The starting design was an antibody Fv set against the strands and neighbouring helices of MLP-like protein 328 (MLP328) from Arabidopsis thaliana. Every structure here, and every gain, loss or tie, was computed rather than measured.

Target: MATSGTYVTEVPLKGSAEKHYKRWRSENHLFPDAIGHHIQGVTIHDGEWDSHGAIKIWNYTCDGKPEVFKERREIDDENMAVTFRGLEGHVMEQLKVYDVIFQFIQKSPDDIICKITMIWEKQNDDMPEPSNYMKFVKSLAADMDDHVLKA

Starting Fv: VH: EVQLVQSGAEVKKPGSSVKVSCKASGGTFSSYAIGWVRQAPGQGLEWMGGIIPIFGTADYAQKFQGRVTITADESTTTAYMELSGLTSDDTAVYYCAREGDYWYGMDVWGQGTTVTVSS VL: EIVLTQSPDFQSVTPKEKVTITCRASQSIGSSLHWYQQKPDQPPKLLIKYASQSFSGVPSRFSGSGSGTDFTLTINGLEAEDAGTYYCHQSSSLPYTFGPGTKVDIK

Predicted structure:
Amino acid sequence: MATSGTYVTEVPLKGSAEKHYKRWRSENHLFPDAIGHHIQGVTIHDGEWDSHGAIKIWNYTCDGKPEVFKERREIDDENMAVTFRGLEGHVMEQLKVYDVIFQFIQKSPDDIICKITMIWEKQNDDMPEPSNYMKFVKSLAADMDDHVLKA
Amino acid sequence: EVQLVQSGAEVKKPGSSVKVSCKASGGTFSSYAIGWVRQAPGQGLEWMGGIIPIFGTADYAQKFQGRVTITADESTTTAYMELSGLTSDDTAVYYCAREGDYWYGMDVWGQGTTVTVSS
Amino acid sequence: EIVLTQSPDFQSVTPKEKVTITCRASQSIGSSLHWYQQKPDQPPKLLIKYASQSFSGVPSRFSGSGSGTDFTLTINGLEAEDAGTYYCHQSSSLPYTFGPGTKVDIK
Repeated sequence: MATSGTYVTEVPLKGSAEKHYKRWRSENHLFPDAIGHHIQGVTIHDGEWDSHGAIKIWNYTCDGKPEVFKERREIDDENMAVTFRGLEGHVMEQLKVYDVIFQFIQKSPDDIICKITMIWEKQNDDMPEPSNYMKFVKSLAADMDDHVLKA
Repeated sequence: EVQLVQSGAEVKKPGSSVKVSCKASGGTFSSYAIGWVRQAPGQGLEWMGGIIPIFGTADYAQKFQGRVTITADESTTTAYMELSGLTSDDTAVYYCAREGDYWYGMDVWGQGTTVTVSS
Repeated sequence: EIVLTQSPDFQSVTPKEKVTITCRASQSIGSSLHWYQQKPDQPPKLLIKYASQSFSGVPSRFSGSGSGTDFTLTINGLEAEDAGTYYCHQSSSLPYTFGPGTKVDIK
């Protein structure tokens, strides 16, 4: 069992990479409305919705359990990538490092890939690897797809 | 069923402090925010601050920054709000409220604690 | 911090008529807007969460709508027990804030 690692996956999405990126970069206030069974709330702790370095608090349900997570985001517009760096929350009791990068890549006029990279380190050797959180963030990207396509 | 029970009414002198307790029963204490909201006589609701117990730190409205301290004790499932430097403008009913379940909103409210600040 | 305004400040309404209360946010808050009813000498009660979702046990005459910056609470067929003060509350950005309230009386 590794004490640290990197998970990478790709989620095929439809439409515009720029519109999907904007949703994740700047429009997190729309998440509860779009995918409310996963994300029940997003609150700005510091900064603005679209600010590099903003701190946001997420209320979500993972494996049927309500959890809370505080992150600082980094925005990379050149690569259409946003990084959520874990600060506090249920996941941080398991992990001392938890960074999730969402990158949106246009493959053809109507087909894109969301590349999800999760960089993690366990709090200690007894903690499980965060495969459940990777499944969770994959489902967020997949389920958000329908709500960006129409825009 | 989640319930919030607050400590009793207090009469305080200007310049002193008050500490109000909010005991939670039922539900999961660590995951949900406990917010503090006050209401002066005949006035609206004013959010003072709140705490999510698992974070261990509180957030405050700017108006109260430096005068209010909000804490949580997971072992007793009790939140506390302490307001210092009291003036007559701090005479109000002080509520604790849980920001509940899957949807943000203050779904459970304490009964309120009347704090009267008079000479 | 996000300022919420409400309109009107006060309504006196004949029973069975429709009440409309608006809440406007100083910036977009998505659907992170909640409505409370407060009767004299009682704590507030949650009516509508997340702009449009009725809280458990709330009569069907209460409904909410809106997103972004403009939100509406509607009481369709006002009843005598609905007299009180109605507040909007945003949970989009810390610090959380409340609207100033709308008092509804029975004519």

Binder residues carry H: or L: for the heavy or light chain, unprefixed residues are the target's, and numbering is sequential along each chain. CDR-L3 lay along a target strand, making backbone hydrogen bonds with Thr43 and Ile44. In CDR-H2, H:Ile52 and H:Phe55 covered Ile57 and Val68, while H:Ile54 rested against His90 and Glu93.

Trial 1 made H:Ser31Asp in CDR-H1, where the serine grazed Pro66, Val68 and His90. On this prediction, the substitution would make binding about the same. The aspartate found no lasting partner, suggesting that the serine's faint contacts had counted for little. The starting Fv remained the working design.

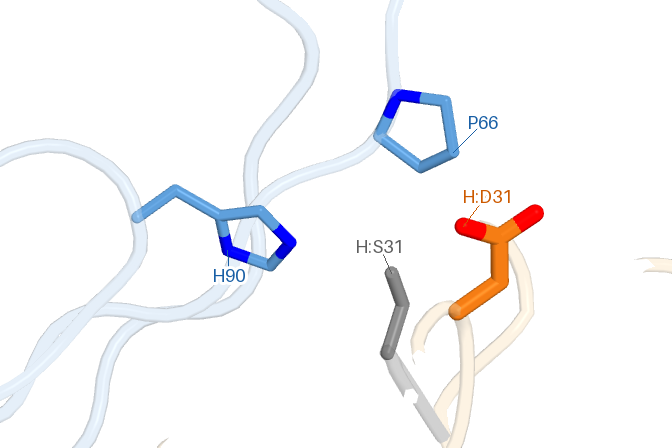
H:Ser31Asp near Pro66 and His90, with the old side chain gray, the new one orange and target residues blue. Only one of the repeated predictions is pictured each time, with dashes for its possible hydrogen bonds; the text goes by what most predictions agree on, which may be fewer bonds.

Trial 2 made L:Ser93Arg in CDR-L3, replacing a serine that only brushed Thr43 and Ile44. In this model, the binder appeared better at binding the target, and the arginine was kept. It lay against Ile44, hydrogen-bonded to the Gly47 backbone and formed a salt bridge with Glu48. Its length and positive charge probably let it engage an acidic loop beyond serine's reach.

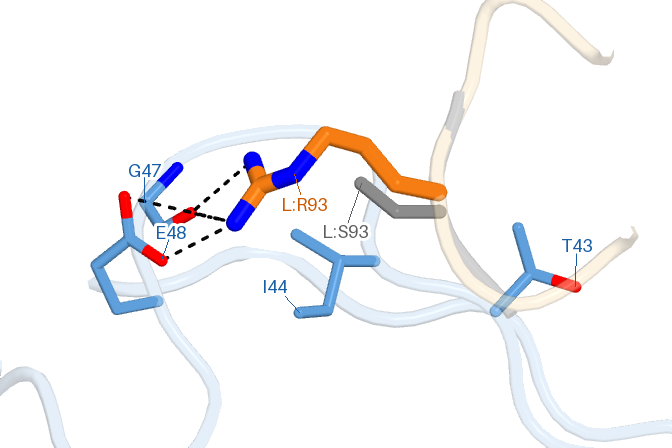
L:Ser93Arg with Thr43, Ile44, Gly47 and Glu48.

Trial 3 combined H:Ser30His/H:Ile52Asp/H:Tyr104Asp. The serine skimmed His90, the isoleucine sat on Val68, and the CDR-H3 tyrosine packed against Gly41 and Asn59 while hydrogen-bonding to Thr43 and Asn59. Predicted affinity came out far lower, and the set was dropped. No reliable pose emerged to explain why, though putting carboxylates where larger, uncharged side chains had packed plausibly carried a desolvation cost.

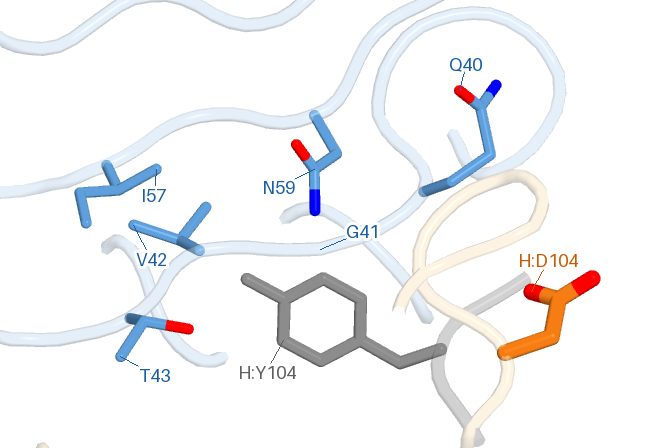
H:Tyr104Asp with Gly41, Thr43, Ile57 and Asn59.

Trial 4 tried H:Glu99Gln/L:Arg93Ser, changing a CDR-H3 glutamate with no stable target contact and the arginine that held Ile44, Gly47 and Glu48. The pair gave a computed affinity that was probably compromised, and was not kept. The serine again just brushed the strand, although L:Tyr96 gained a hydrogen bond to Thr43. Given trial 2, losing the arginine was the likelier cause.

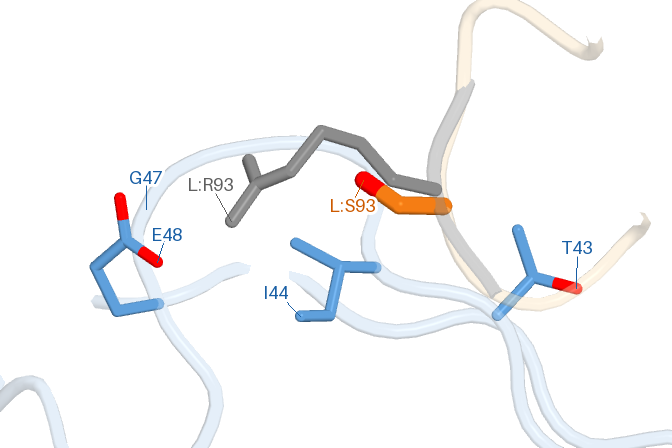
L:Arg93Ser beside Thr43, Ile44, Gly47 and Glu48.

Trial 5 introduced H:Ser30Arg/H:Gly50Trp/H:Glu99Phe/L:Ser32Tyr. Of the old residues, only H:Ser30 had even a light contact, with His90. On this prediction, the set would make binding stronger, and it entered the working design. H:Arg30 formed a salt bridge with Glu93, H:Trp50 grazed Thr43 and Ile57, and L:Tyr32 grazed His29, Pro32 and Val42, while H:Phe99 stayed uninvolved. H:Trp103 settled onto Gly41, Val42 and Thr43, but L:Ser31 lost its bond to Asp33 and L:Leu94 its packing on Thr43. The charge pair and the added bulk may both have helped.

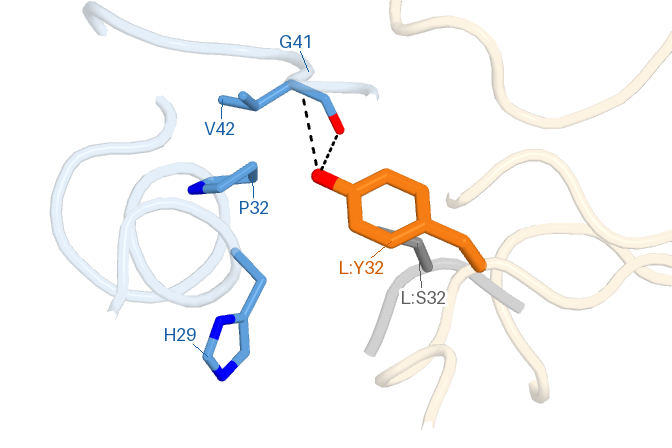
L:Ser32Tyr with His29, Pro32, Gly41 and Val42.

Trial 6 made H:Ser31Leu/H:Trp50Ser/H:Asp59Leu. The serine by then hydrogen-bonded to His90, the tryptophan lightly met Thr43 and Ile57, and the CDR-H2 aspartate hydrogen-bonded to His45. In this model, the binder appeared far worse at binding, so the working design stood. The variant could not be placed with confidence. Leucine side chains could not have supplied either histidine's hydrogen bond, which was one possible cause.

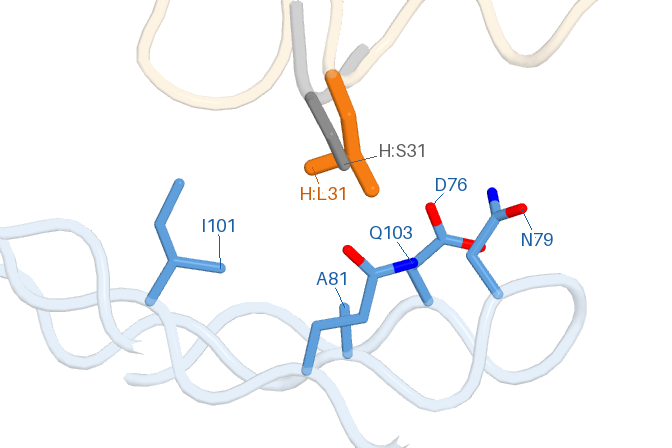
H:Ser31Leu, with the earlier binder overlaid on the new pose, near Asp76, Asn79, Ala81, Ile101 and Gln103.

Trial 7 tested H:Asp59His/L:Tyr32Ser/L:Ser92Val. The aspartate bonded to His45, the tyrosine skimmed His29, Pro32 and Val42, and the serine's backbone bonded to Thr43 and Ile44. These substitutions seemed to leave modelled affinity much lower, and were discarded. With no trustworthy pose, the cause stayed open: branched valine might have disturbed the backbone pairing, or histidine might have suited His45 poorly.

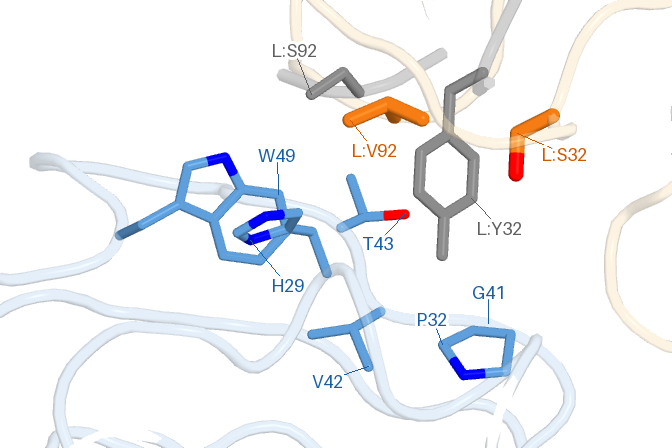
L:Ser92Val/L:Tyr32Ser with His29, Pro32, Val42, Thr43 and Trp49.

Trial 8 applied H:Gly27Tyr/H:Phe99Tyr/L:Ser31Arg at positions that then had no persistent target contact. Introduced into the binder, they gave a slightly improved predicted affinity and were carried forward. L:Arg31 in CDR-L1 formed a salt bridge with Asp33, H:Trp103 gained packing on Val68, and neither new tyrosine engaged the target. Pairing with the helix's aspartate was a reasonable explanation, but was not tested alone.

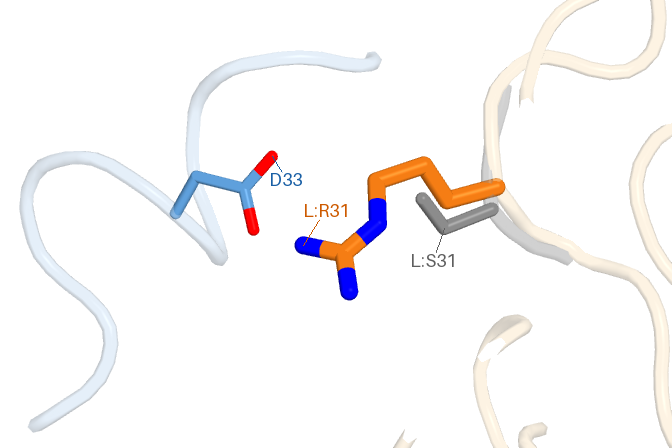
L:Ser31Arg with Asp33.

Trial 9 made H:Ile54Leu/L:Tyr32Val/L:Arg93Ile. The isoleucine lay on His90 and Glu93, the tyrosine now packed against His29 and bonded to the Val42 backbone, and the arginine held Ile44, Gly47 and Glu48. On this prediction, binding would be far weaker, and the set was rejected. H:Leu54 kept both neighbours and added Gly89, but L:Val32 lost touch with the target and L:Ile93 retained only Ile44. The likely problem was that these shorter, nonpolar light-chain residues could not replace the hydrogen bonds and salt bridge.

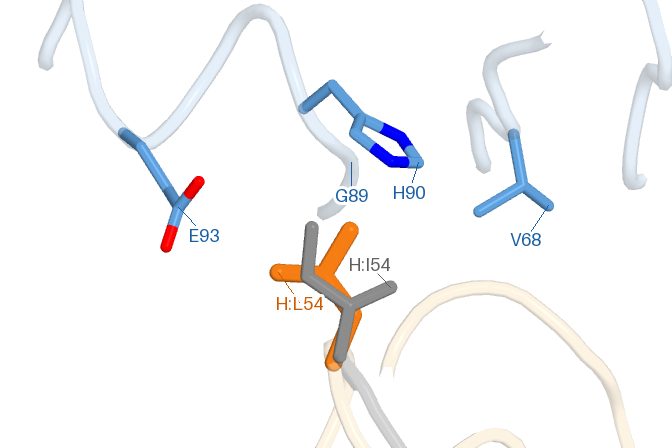
H:Ile54Leu with Val68, Gly89, His90 and Glu93.

Trial 10 combined H:Tyr27Gly/H:Gly100Ala/H:Trp103Lys/H:Tyr104Trp/L:Gly30Ser. H:Trp103 had covered Ile57, Asn59 and Val68, H:Tyr104 had bonded to the Gln40 backbone, and the others had no regular partners. In this model, the binder appeared better at binding, and this became the working design. H:Lys103 lay on Gly41, H:Trp104 preserved the Gln40 bond, L:Ser30 met His29, and L:Tyr32 gained a bond to the His29 backbone. A closer fit around His29 may have contributed, but the contacts did not clearly explain the gain.

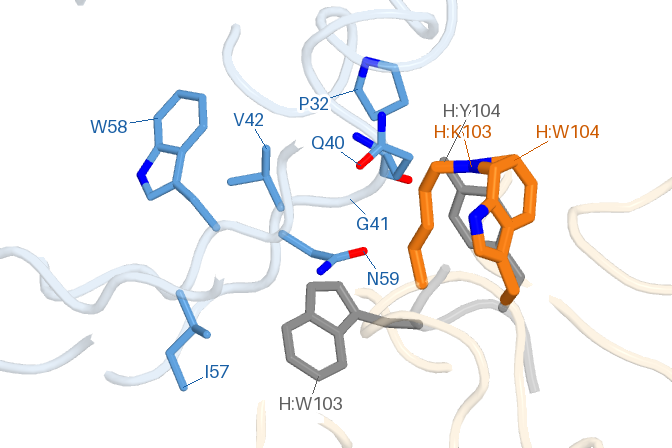
H:Trp103Lys/H:Tyr104Trp with Pro32, Gln40, Gly41, Ile57 and Asn59.

Trial 11 made H:Phe55Met, replacing a ring that spanned Ile57, Val68, Phe69, Lys70, Glu88 and Gly89. The substitution seemed to leave predicted affinity about where it was, so phenylalanine stayed. Methionine gave up Ile57 and Gly89 but kept the rest, and among other shifts H:Thr57 gained a hydrogen bond to Glu88. The patch apparently accepted a flexible hydrophobic side chain as readily as a ring.

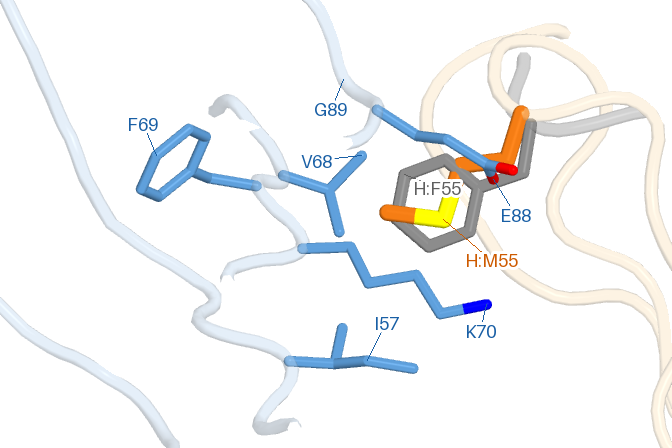
H:Phe55Met with Ile57, Val68, Phe69, Lys70, Glu88 and Gly89.

Trial 12 paired H:Asp59Glu/H:Ala100Gly. The aspartate bonded to His45, and the alanine had no consistent contact. The pair gave a computed affinity that was essentially conserved, and was not adopted. Glutamate kept the His45 bond, packed against that residue and reached Lys70 for a salt bridge. The cost of ordering a longer side chain may have offset the new interaction.

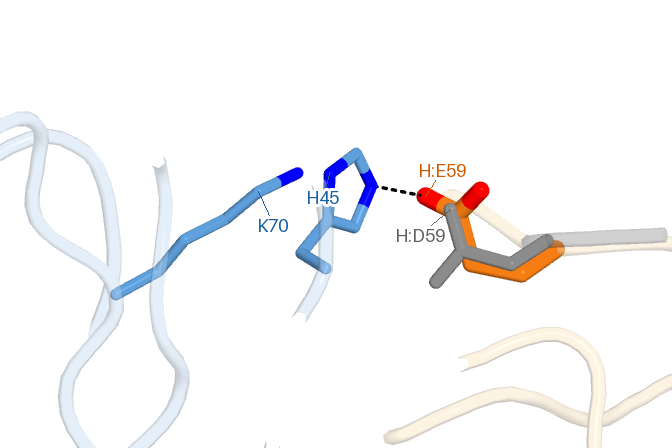
H:Asp59Glu with His45 and Lys70.

Trial 13 tried H:Tyr102Thr/H:Lys103Arg/L:Ser30Tyr. The tyrosine rested on Asn59 and Val68, the lysine on Gly41 and the serine on His29. On this prediction, binding would be little different, and the working design was unchanged. H:Thr102 touched Gln40, H:Arg103 bonded to the Pro32 and Gln40 backbones and paired with Asp33, and L:Tyr30 covered His29 and Trp49. These additions perhaps only balanced the lost packing of H:Tyr102.

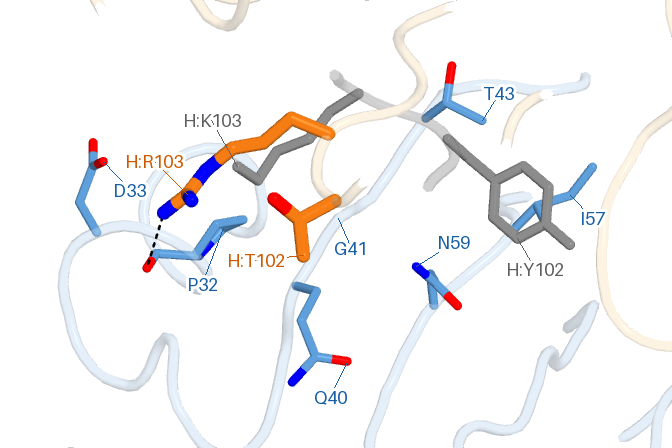
H:Lys103Arg/H:Tyr102Thr with Pro32, Asp33, Gln40, Gly41 and Asn59.

Trial 14 made H:Ser31Thr/H:Ala100Gly/L:Ser30Tyr. H:Ser31 hydrogen-bonded to His90, the alanine lacked a steady partner, and L:Ser30 lay on His29. In this model, the binder appeared better at binding, and all three were kept. Threonine retained the His90 bond while packing against Pro66, Glu67 and His90, and L:Tyr30 again added Trp49. The other two substitutions had each appeared in neutral sets, which pointed toward threonine's extra methyl group without isolating it.

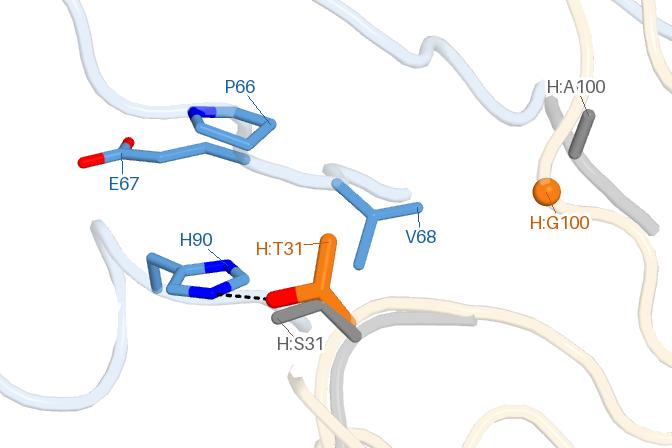
H:Ser31Thr/H:Ala100Gly with Pro66, Glu67, Val68 and His90.

Trial 15 tested H:Trp104Leu/L:Ser91His. The tryptophan by then stretched across Gly41, Thr43, Ile57 and Asn59, and the serine's backbone bonded to Thr43. The pair seemed to leave predicted affinity lower and was dropped. Histidine kept the backbone bond, but leucine reached only Gly41 and Asn59, and new CDR-H3 contacts with Gly36 and Pro32 did not compensate. Losing the broad ring was a plausible cause, though histidine's bulk could also have mattered.

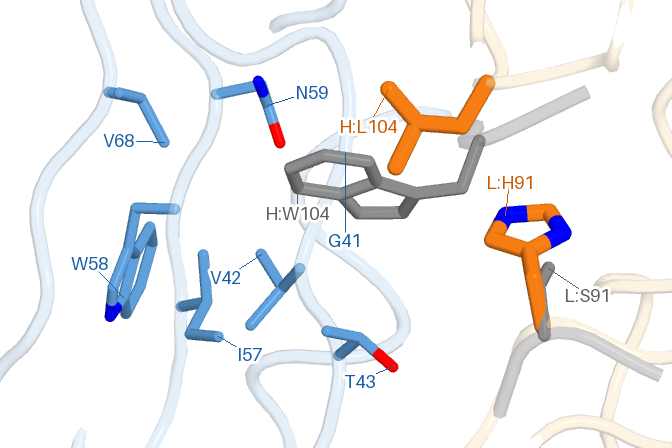
H:Trp104Leu/L:Ser91His with Gly41, Thr43, Ile57 and Asn59.

The best design overall came from trial 14, with a confidently modelled interface and far better predicted binding than the start. It carried H:Ser30Arg/H:Ser31Thr/H:Gly50Trp/H:Glu99Tyr/H:Trp103Lys/H:Tyr104Trp and L:Gly30Tyr/L:Ser31Arg/L:Ser32Tyr/L:Ser93Arg.

Final Fv: VH: EVQLVQSGAEVKKPGSSVKVSCKASGGTFRTYAIGWVRQAPGQGLEWMGWIIPIFGTADYAQKFQGRVTITADESTTTAYMELSGLTSDDTAVYYCARYGDYKWGMDVWGQGTTVTVSS VL: EIVLTQSPDFQSVTPKEKVTITCRASQSIYRYLHWYQQKPDQPPKLLIKYASQSFSGVPSRFSGSGSGTDFTLTINGLEAEDAGTYYCHQSSRLPYTFGPGTKVDIK

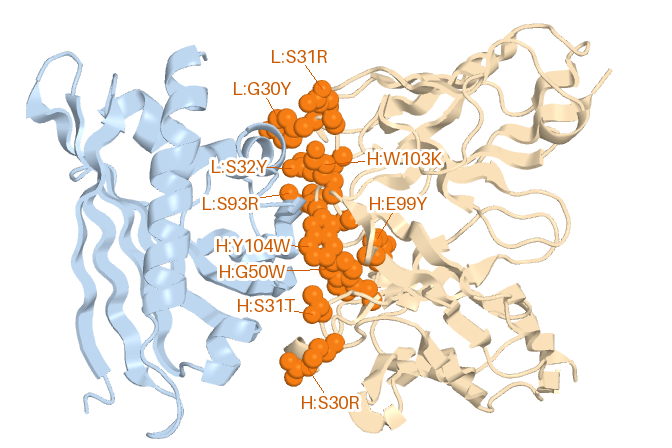
The final complex, with the target pale blue, the binder pale orange and side chains that differ from the start as orange spheres.

Against this target, the predictions favored long, positive side chains facing its acidic residues. L:Arg93 at Glu48 had the cleanest support, while H:Arg30 at Glu93, and L:Arg31 and H:Lys103 at Asp33, arrived in groups. They also favored broad packing: a large aromatic at H:104 over Thr43 and Ile57, phenylalanine or methionine at H:55 over Val68, and tyrosines at L:30 and L:32 against His29 and Trp49. The preferred polar contacts were threonine at H:31 for His90, aspartate or glutamate at H:59 for His45, and CDR-L3 backbone bonds to Thr43 and Ile44.

The changes to avoid, judging from combinations with poorer predicted binding, were acids at H:52 and H:104, loss of the acid at H:59, smaller side chains at H:104, L:32 or L:93, and bulkier replacements for the serines at L:91 and L:92.